Mutating a helical minibinder against an Amycolatopsis WXG100 protein

A tryptophan, bulky and able both to pack and to donate a hydrogen bond, stood out midway along the helical binding site. The target was a WXG100 family type VII secretion protein from Amycolatopsis, and the binder was an 82-residue design with two helices joined by a loop. All structures and outcomes here are plausible predictions from a structural model, and none was measured.

Target sequence: MTRRELEFGFAGLVLDRMGSITGELGELLAELETDVEPGLAGWTGAAREEYARAKREWARAAERMPGSLARARAAVEELETSSRA

Starting binder: MSKKKKKKKAAIKKLRKLFRRLLDLLNQFNWDFDEFGKHRGGFPDIFDPIYRDIRKAFETTKFSEEFIEALEKNLEEEEEEE

This is the structural model for those sequences.
Amino acid sequence: MTRRELEFGFAGLVLDRMGSITGELGELLAELETDVEPGLAGWTGAAREEYARAKREWARAAERMPGSLARARAAVEELETSSRA
Amino acid sequence: MSKKKKKKKAAIKKLRKLFRRLLDLLNQFNWDFDEFGKHRGGFPDIFDPIYRDIRKAFETTKFSEEFIEALEKNLEEEEEEE
Repeated sequence: MTRRELEFGFAGLVLDRMGSITGELGELLAELETDVEPGLAGWTGAAREEYARAKREWARAAERMPGSLARARAAVEELETSSRA
Repeated sequence: MSKKKKKKKAAIKKLRKLFRRLLDLLNQFNWDFDEFGKHRGGFPDIFDPIYRDIRKAFETTKFSEEFIEALEKNLEEEEEEE
């Protein structure tokens, strides 16, 4: 196996891990809404505000990550094709 | 102990578990990324956008030990005020 082939193998592994993170974040947001937030009704104060801020950041990432992942996969494929030519 | 308080306690416990799972996943990813790729002719510009998104999503999770401690103290104070 050449060094270049090893590098593309690593890229695939990292893409798979990023895909897993993307899925886990989506599952977390769903669990927060179904299993956590009903039990926290009426919760206020600094900890509640920190939770709300964190949730907004996770939701933004969950919306952006699939597109970023797709672009990364396409870029790796394009690079692999160029290295063979 | 009221049903409302039991639900709140269970919700905080679930939240802590979810934060821990996310933090563990981020730590595993950082370890794999450092060990296998970024220093051996890897693909820095290809991964930067998604890596940035992942890091931003988990930076508040790394901050979460202070946040979890605040949640635990908040719950203890509510129990004492009963």

Each mutant was compared with its parent, the best design up to that point. Residues belong to the binder unless assigned to the target.

The Ala11Thr, Ile46Ala, Phe47Ser mutant, set against the starting design, was predicted to bind more weakly. No reliable pose emerged. In the parent, Ala11 lay against target Val36, Gly39 and Leu40, while second-helix Ile46 and Phe47 covered nonpolar patches around target Val76 and Leu15, respectively. Shrinking both large side chains probably removed useful burial.

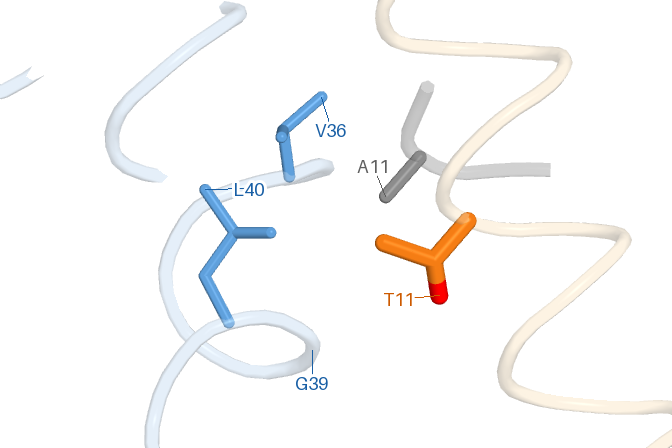
Ala11Thr near target Val36, Gly39 and Leu40, with the old side chain gray, the new one orange and target residues blue. Throughout, dashed lines are the polar contacts of just the one model drawn; the text follows the consensus of the predictions, so the two can differ.

Leu18Ile, Leu22Lys, Phe29Trp and Glu66Arg were strongly favorable for predicted binding. In the first helix, Ile18 and Trp29 kept their predecessors' partners. Lys22 still packed on target Leu28 and Trp58 and added target Leu25, a reminder that lysine has a long nonpolar stem. Arg66 only grazed target Glu50, but replacing an acid there may have improved the charge match. No single mutation could be credited, and the set became the parent.

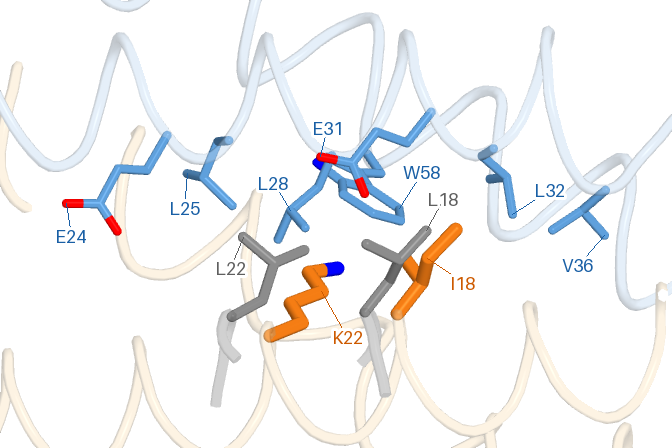
Leu18Ile and Leu22Lys among target Leu25, Leu28, Glu31, Leu32 and Trp58.

Checked in silico, Leu15Val, Gln28Glu, Leu71Met and Asn74Glu looked like an upgrade. Asn74, late in the second helix, had hydrogen-bonded to Trp43 in the target's loop. Glu74 packed against that loop and bonded to both the backbone and side chain of target Thr44, plausibly securing this end. Val15 retained target Val36, Met71 kept target Trp43 but left Leu40, and Glu28 lost a hydrogen bond to target Arg17. All four were carried forward.

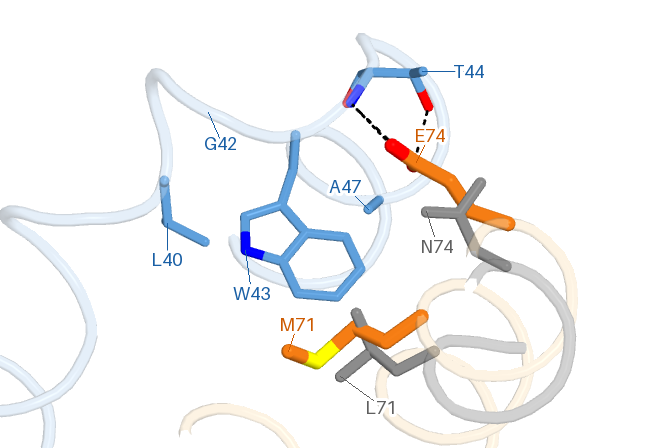
Asn74Glu and Leu71Met beside target Leu40, Trp43 and Thr44.

The Asp32His, Ile46Phe, Ile50Lys, Asp53Glu mutant was computed to be a far weaker binder than its parent. Ile50 had nestled among target Met18, Met65, Ser68 and Leu69, a largely nonpolar setting ill suited to a charge, and Lys50 found no stable partner. Glu53 lost the salt bridge to target Arg64, His32 lost the one to target Arg17, and Phe46 no longer reached target Val76 or Leu79.

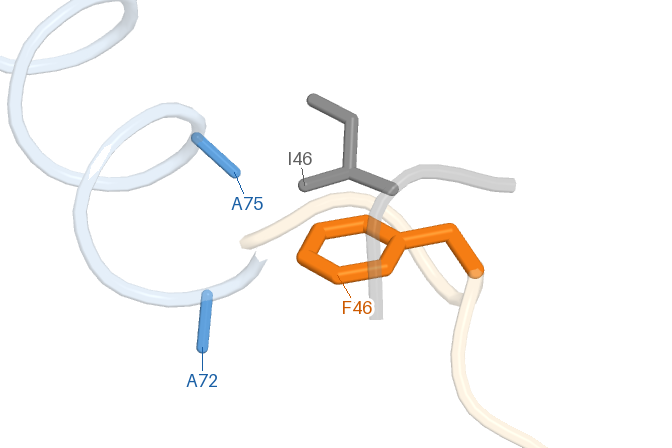
Ile46Phe near target Ala72 and Ala75, with the old binder laid onto the new pose.

For Lys8Arg, Val15Lys, Asp53Trp and Thr60His, the prediction was highly unfavorable. The complex could not be modelled with confidence, leaving only the old contacts as clues. Lys8 had bonded to the backbone of target Gly42, and Thr60 to that of target Ala54. Lys15 would have brought charge to target Val36, while Trp53 could not reproduce aspartate's pairing with target Arg64.

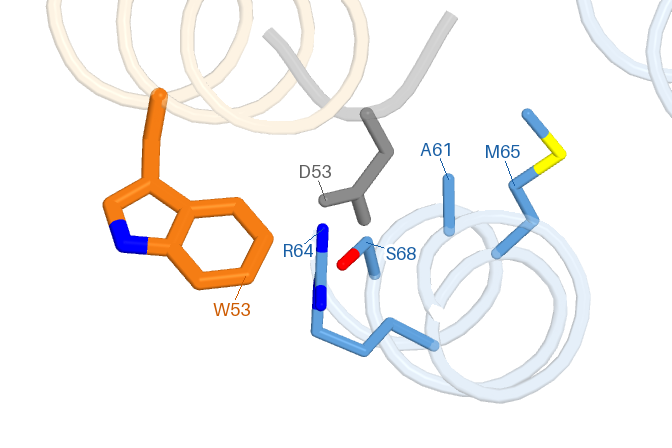
Asp53Trp laid onto the parent's pose, near target Ala61, Arg64, Met65 and Ser68.

Modelling Phe43Lys, Ile46Phe, Thr60Asn and Glu74Val suggested a major downgrade. Phe43, in the binder's loop, had covered target Glu7, Phe8, Ala11 and Leu79, whereas Lys43 held nothing steadily. Val74 could not hydrogen-bond to target Thr44, Asn60 merely brushed target Glu57, and the pose shifted. Phe46 kept its partners, so loosening at both ends of the interface seemed the likelier cause.

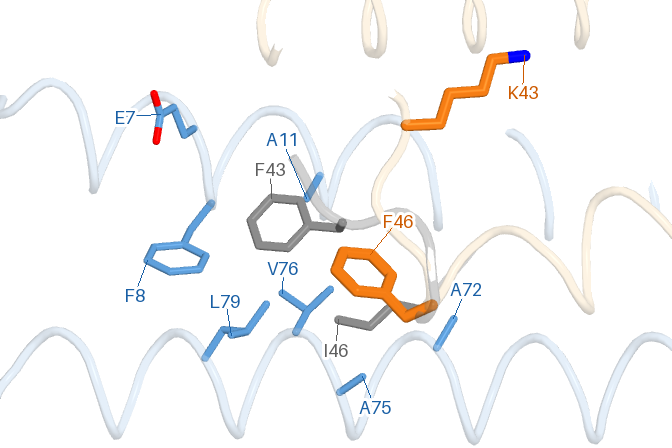
Ile46Phe and Phe43Lys near target Glu7, Phe8, Ala11, Ala72, Val76 and Leu79.

Relative to the parent, the Lys22Met, Asp53Gln, Met71Ile, Glu74Phe mutant had lower predicted affinity. The binder moved, and Met22 traded the target Trp58 region for target Met18, Ile21 and Thr22. Gln53 kept a hydrogen bond to target Ser68 but lacked the Arg64 salt bridge. Ile71 and Phe74 both touched target Trp43, yet nonpolar packing apparently did not replace the lost bonds to target Thr44.

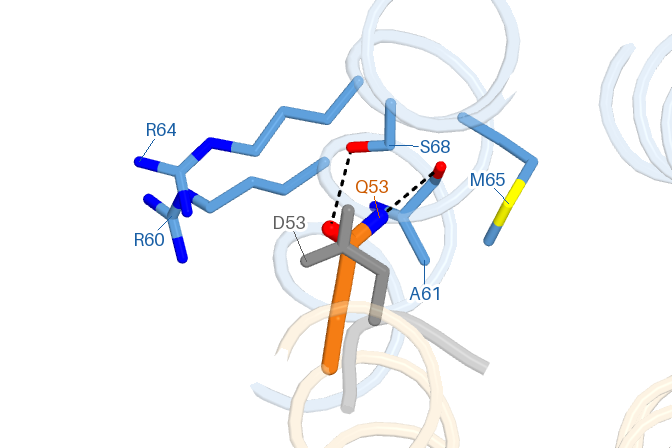
Asp53Gln near target Ala61, Arg64, Met65 and Ser68.

Val15Trp, Asp32Lys, Ile50Phe and Lys56Asp were very unfavorable in the model. Trp15 extended to target Leu32 and Tyr51, and Asp56 gained a salt bridge to target Arg64. However, Lys32 gave up the pairing with target Arg17, and Phe50 left target Met18, Met65 and Leu69 to rest on target Ser68 and Ala72. The ring may have fitted poorly where isoleucine had sat.

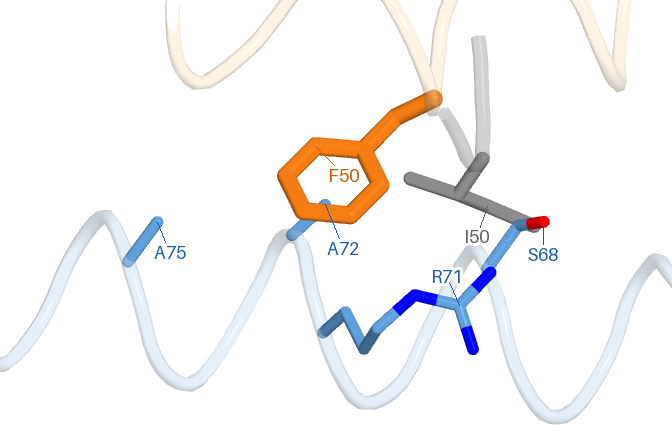
Ile50Phe near target Ser68, Arg71, Ala72 and Ala75, with the old binder laid onto the new pose.

In silico, Arg21Trp, Phe36Tyr and Ile54Met looked like a steep step down. Arg21 had packed on target Leu28 and paired with target Glu31, and Phe36 had touched target Val14. Neither replacement made a lasting contact, perhaps because tryptophan lacked the charge and tyrosine added a hydroxyl at a nonpolar spot. Met54 exchanged target Met18 and Thr22 for target Met65.

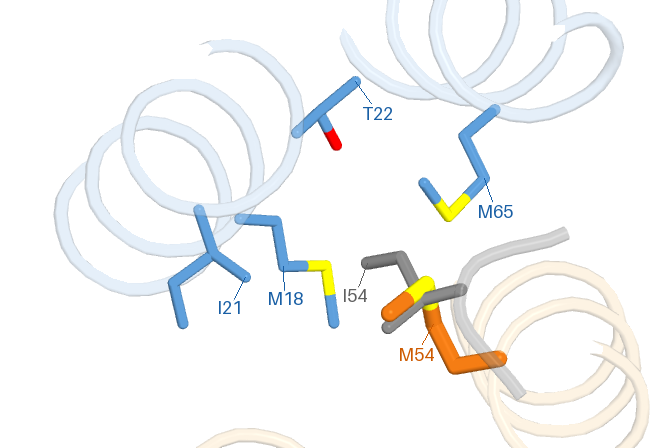
Ile54Met among target Met18, Ile21, Thr22 and Met65.

The Phe36Tyr, Ile54Leu, Phe58Tyr, Phe67Arg mutant was expected to bind much more weakly than the parent. Phe67 had spanned target Val36, Leu40, Ala47, Glu50 and Tyr51, while Arg67 scarcely reached target Glu50, suggesting that this patch preferred nonpolar side chains. Tyr36 again disengaged, Tyr58 lost target Ile21 and Leu25, and Leu54 moved to target Met65 as the pose shifted.

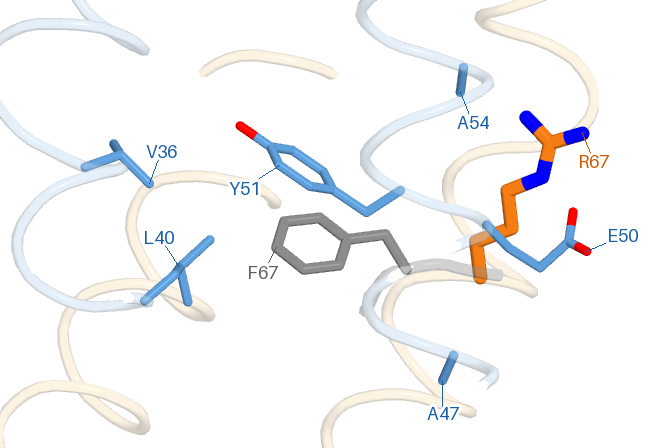
Phe67Arg near target Val36, Leu40, Ala47, Glu50 and Tyr51.

Asp53Asn, Phe63Tyr and Phe67Leu had essentially no net effect on predicted binding, so the parent was retained. Asn53 kept the hydrogen bond to target Ser68 and replaced the Arg64 salt bridge with a backbone bond. Tyr63 added target Glu57 to its packing, while Leu67 held only target Glu50 and Tyr51. Neither the charge at 53 nor the ring at 67 appeared indispensable, though gains could have masked losses.

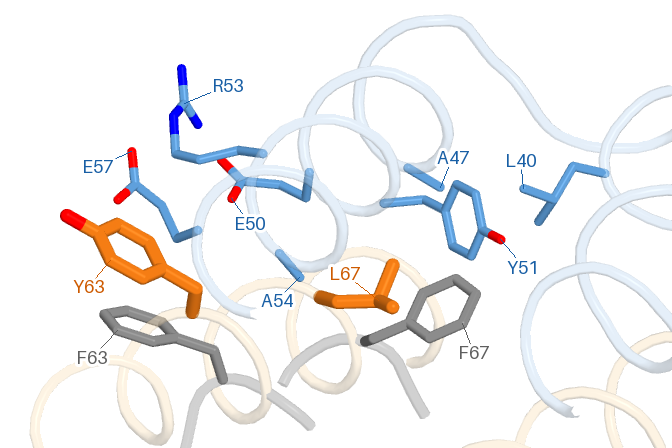
Phe67Leu and Phe63Tyr along target Glu50, Tyr51, Arg53, Ala54 and Glu57.

When modelled, Lys22Phe, Phe67Met and Met71Trp amounted to a large downgrade. Phe22 kept lysine's partners, and Met67 made the same reduced contacts as Leu67 had. Trp71 spread from target Trp43 onto target Leu40, Ala47 and Tyr51, but the pose moved and Lys8 lost its bond to target Gly42. The added bulk may have displaced the binder.

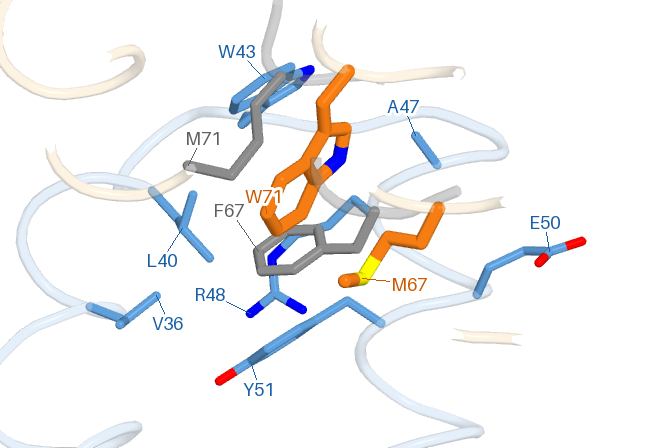
Phe67Met and Met71Trp near target Leu40, Trp43, Ala47, Glu50 and Tyr51.

Against the parent, the Lys8Asp, Ile50Leu, Asp53Glu, Arg66Ser mutant came out far weaker in the calculation. Asp8, shorter and oppositely charged, lost target Gly42 and Trp43. Ser66 forfeited the salt bridge that Arg66 made with target Glu50 in this parent, and Leu50 lost target Met65. Glu53 preserved its bonds to target Arg64 and Ser68 this time, so the other mutations were more obvious suspects.

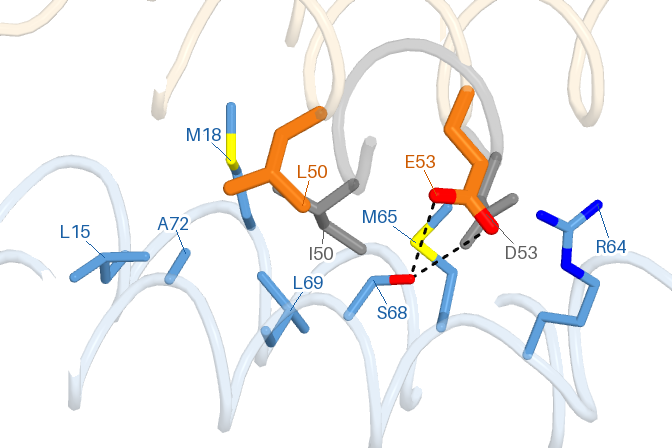
Ile50Leu and Asp53Glu near target Met18, Arg64, Met65, Ser68 and Leu69.

Lys22Gln, Ala57Val and Met71Val were markedly unfavorable for modelled affinity. Gln22 kept target Leu25 and Trp58 but lost Leu28. Val57, in the second helix, added target Ala61 and Met65, and Val71 stayed on target Trp43, although Ile12 left it. These modest changes did not explain so large a drop.

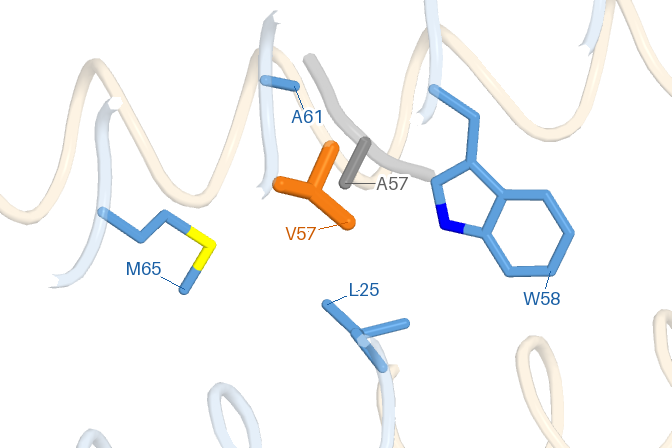
Ala57Val among target Leu25, Trp58, Ala61 and Met65.

The computed result for Ile18Leu, Thr60Val, Phe63Gln and Phe67Ile was a sharp decline. Leu18 added target Leu28, but Val60, lacking a hydroxyl, lost the bond to the backbone of target Ala54. Gln63 only skimmed the surface where phenylalanine had packed on target Arg53 and Ala54, and Ile67 held just target Glu50 and Tyr51. Together these probably loosened that stretch of the second helix.

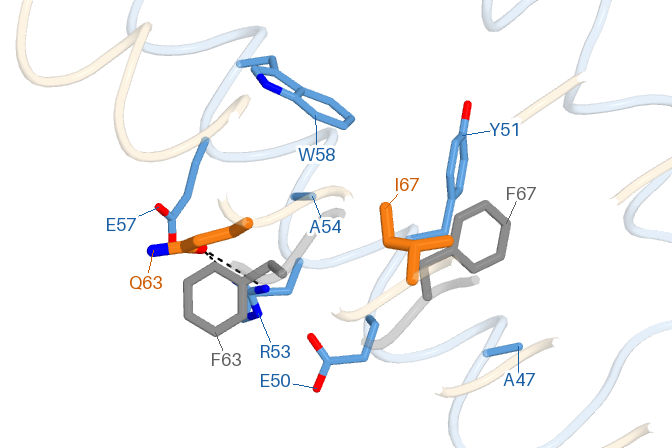
Phe67Ile and Phe63Gln along target Glu50, Tyr51, Arg53, Ala54 and Glu57.

The Asp32Leu, Pro49Glu, Phe63Tyr mutant was predicted to be a stronger binder than its parent. Pro49 had hardly met target Ser68, whereas Glu49 hydrogen-bonded to it and formed a salt bridge with target Arg71. Leu32 packed on target Arg17 and Met18, while Glu28 took over the salt bridge to that arginine. Tyr63 again reached target Glu57. The three were kept together, their separate contributions unresolved.

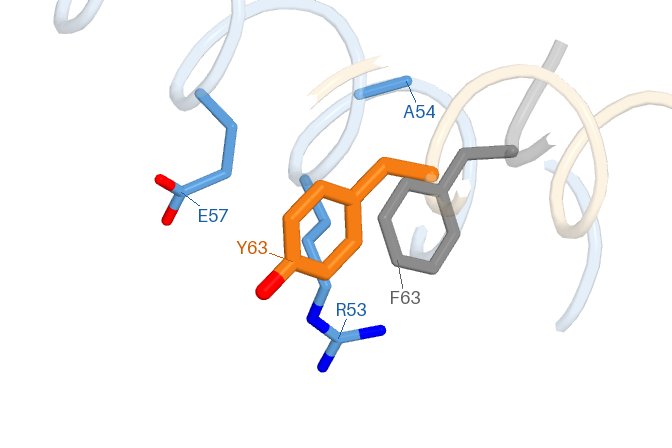
Phe63Tyr beside target Arg53, Ala54 and Glu57.

This mutant was the best design overall, with a confidently modelled interface and far better predicted binding than the start. It carried Leu15Val, Leu18Ile, Leu22Lys, Gln28Glu, Phe29Trp, Asp32Leu, Pro49Glu, Phe63Tyr, Glu66Arg, Leu71Met and Asn74Glu.

Final binder: MSKKKKKKKAAIKKVRKIFRRKLDLLNEWNWLFDEFGKHRGGFPDIFDEIYRDIRKAFETTKYSERFIEAMEKELEEEEEEE

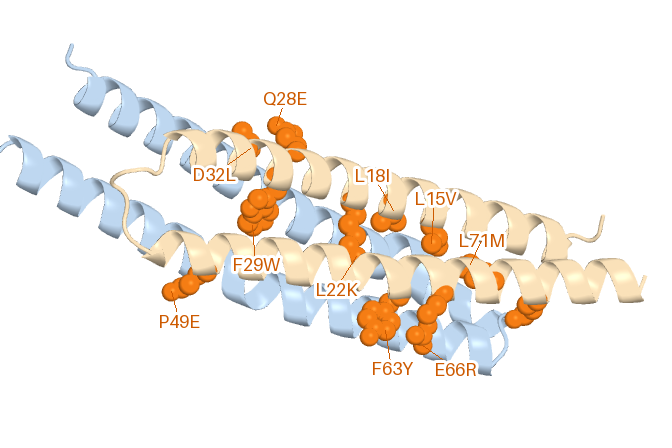
The final complex, with the target pale blue, the binder pale orange and side chains that differ from the start as orange spheres.

Since mutations always came in groups, the lessons for single positions remained inferences. The predictions favored a mostly nonpolar core: Ile18, Phe19 and the stem of Lys22 on target Trp58, Trp29 and Ile50 on target Met18, and Phe36, Phe43, Ile46 and Phe47 where the target's two ends met. Farther along, they favored an aromatic residue at 63, a nonpolar one at 67 and methionine at 71 against target Trp43.

Around that core, the predictions favored well-placed polar groups: Lys8 and Glu74 bonding to the target's loop, a short hydrogen-bonding side chain at 53 for target Ser68, and Thr60 beside target Trp58. The preferred charges were Glu28 and Glu49 facing target Arg17 and Arg71, and Arg21 and Arg66 facing target Glu24 and Glu50. The models argued against charge at 15, 43, 50 or 67, tyrosine at 36, replacing Ile50 or Ile54, and trading the loop's hydrogen bonds for nonpolar side chains.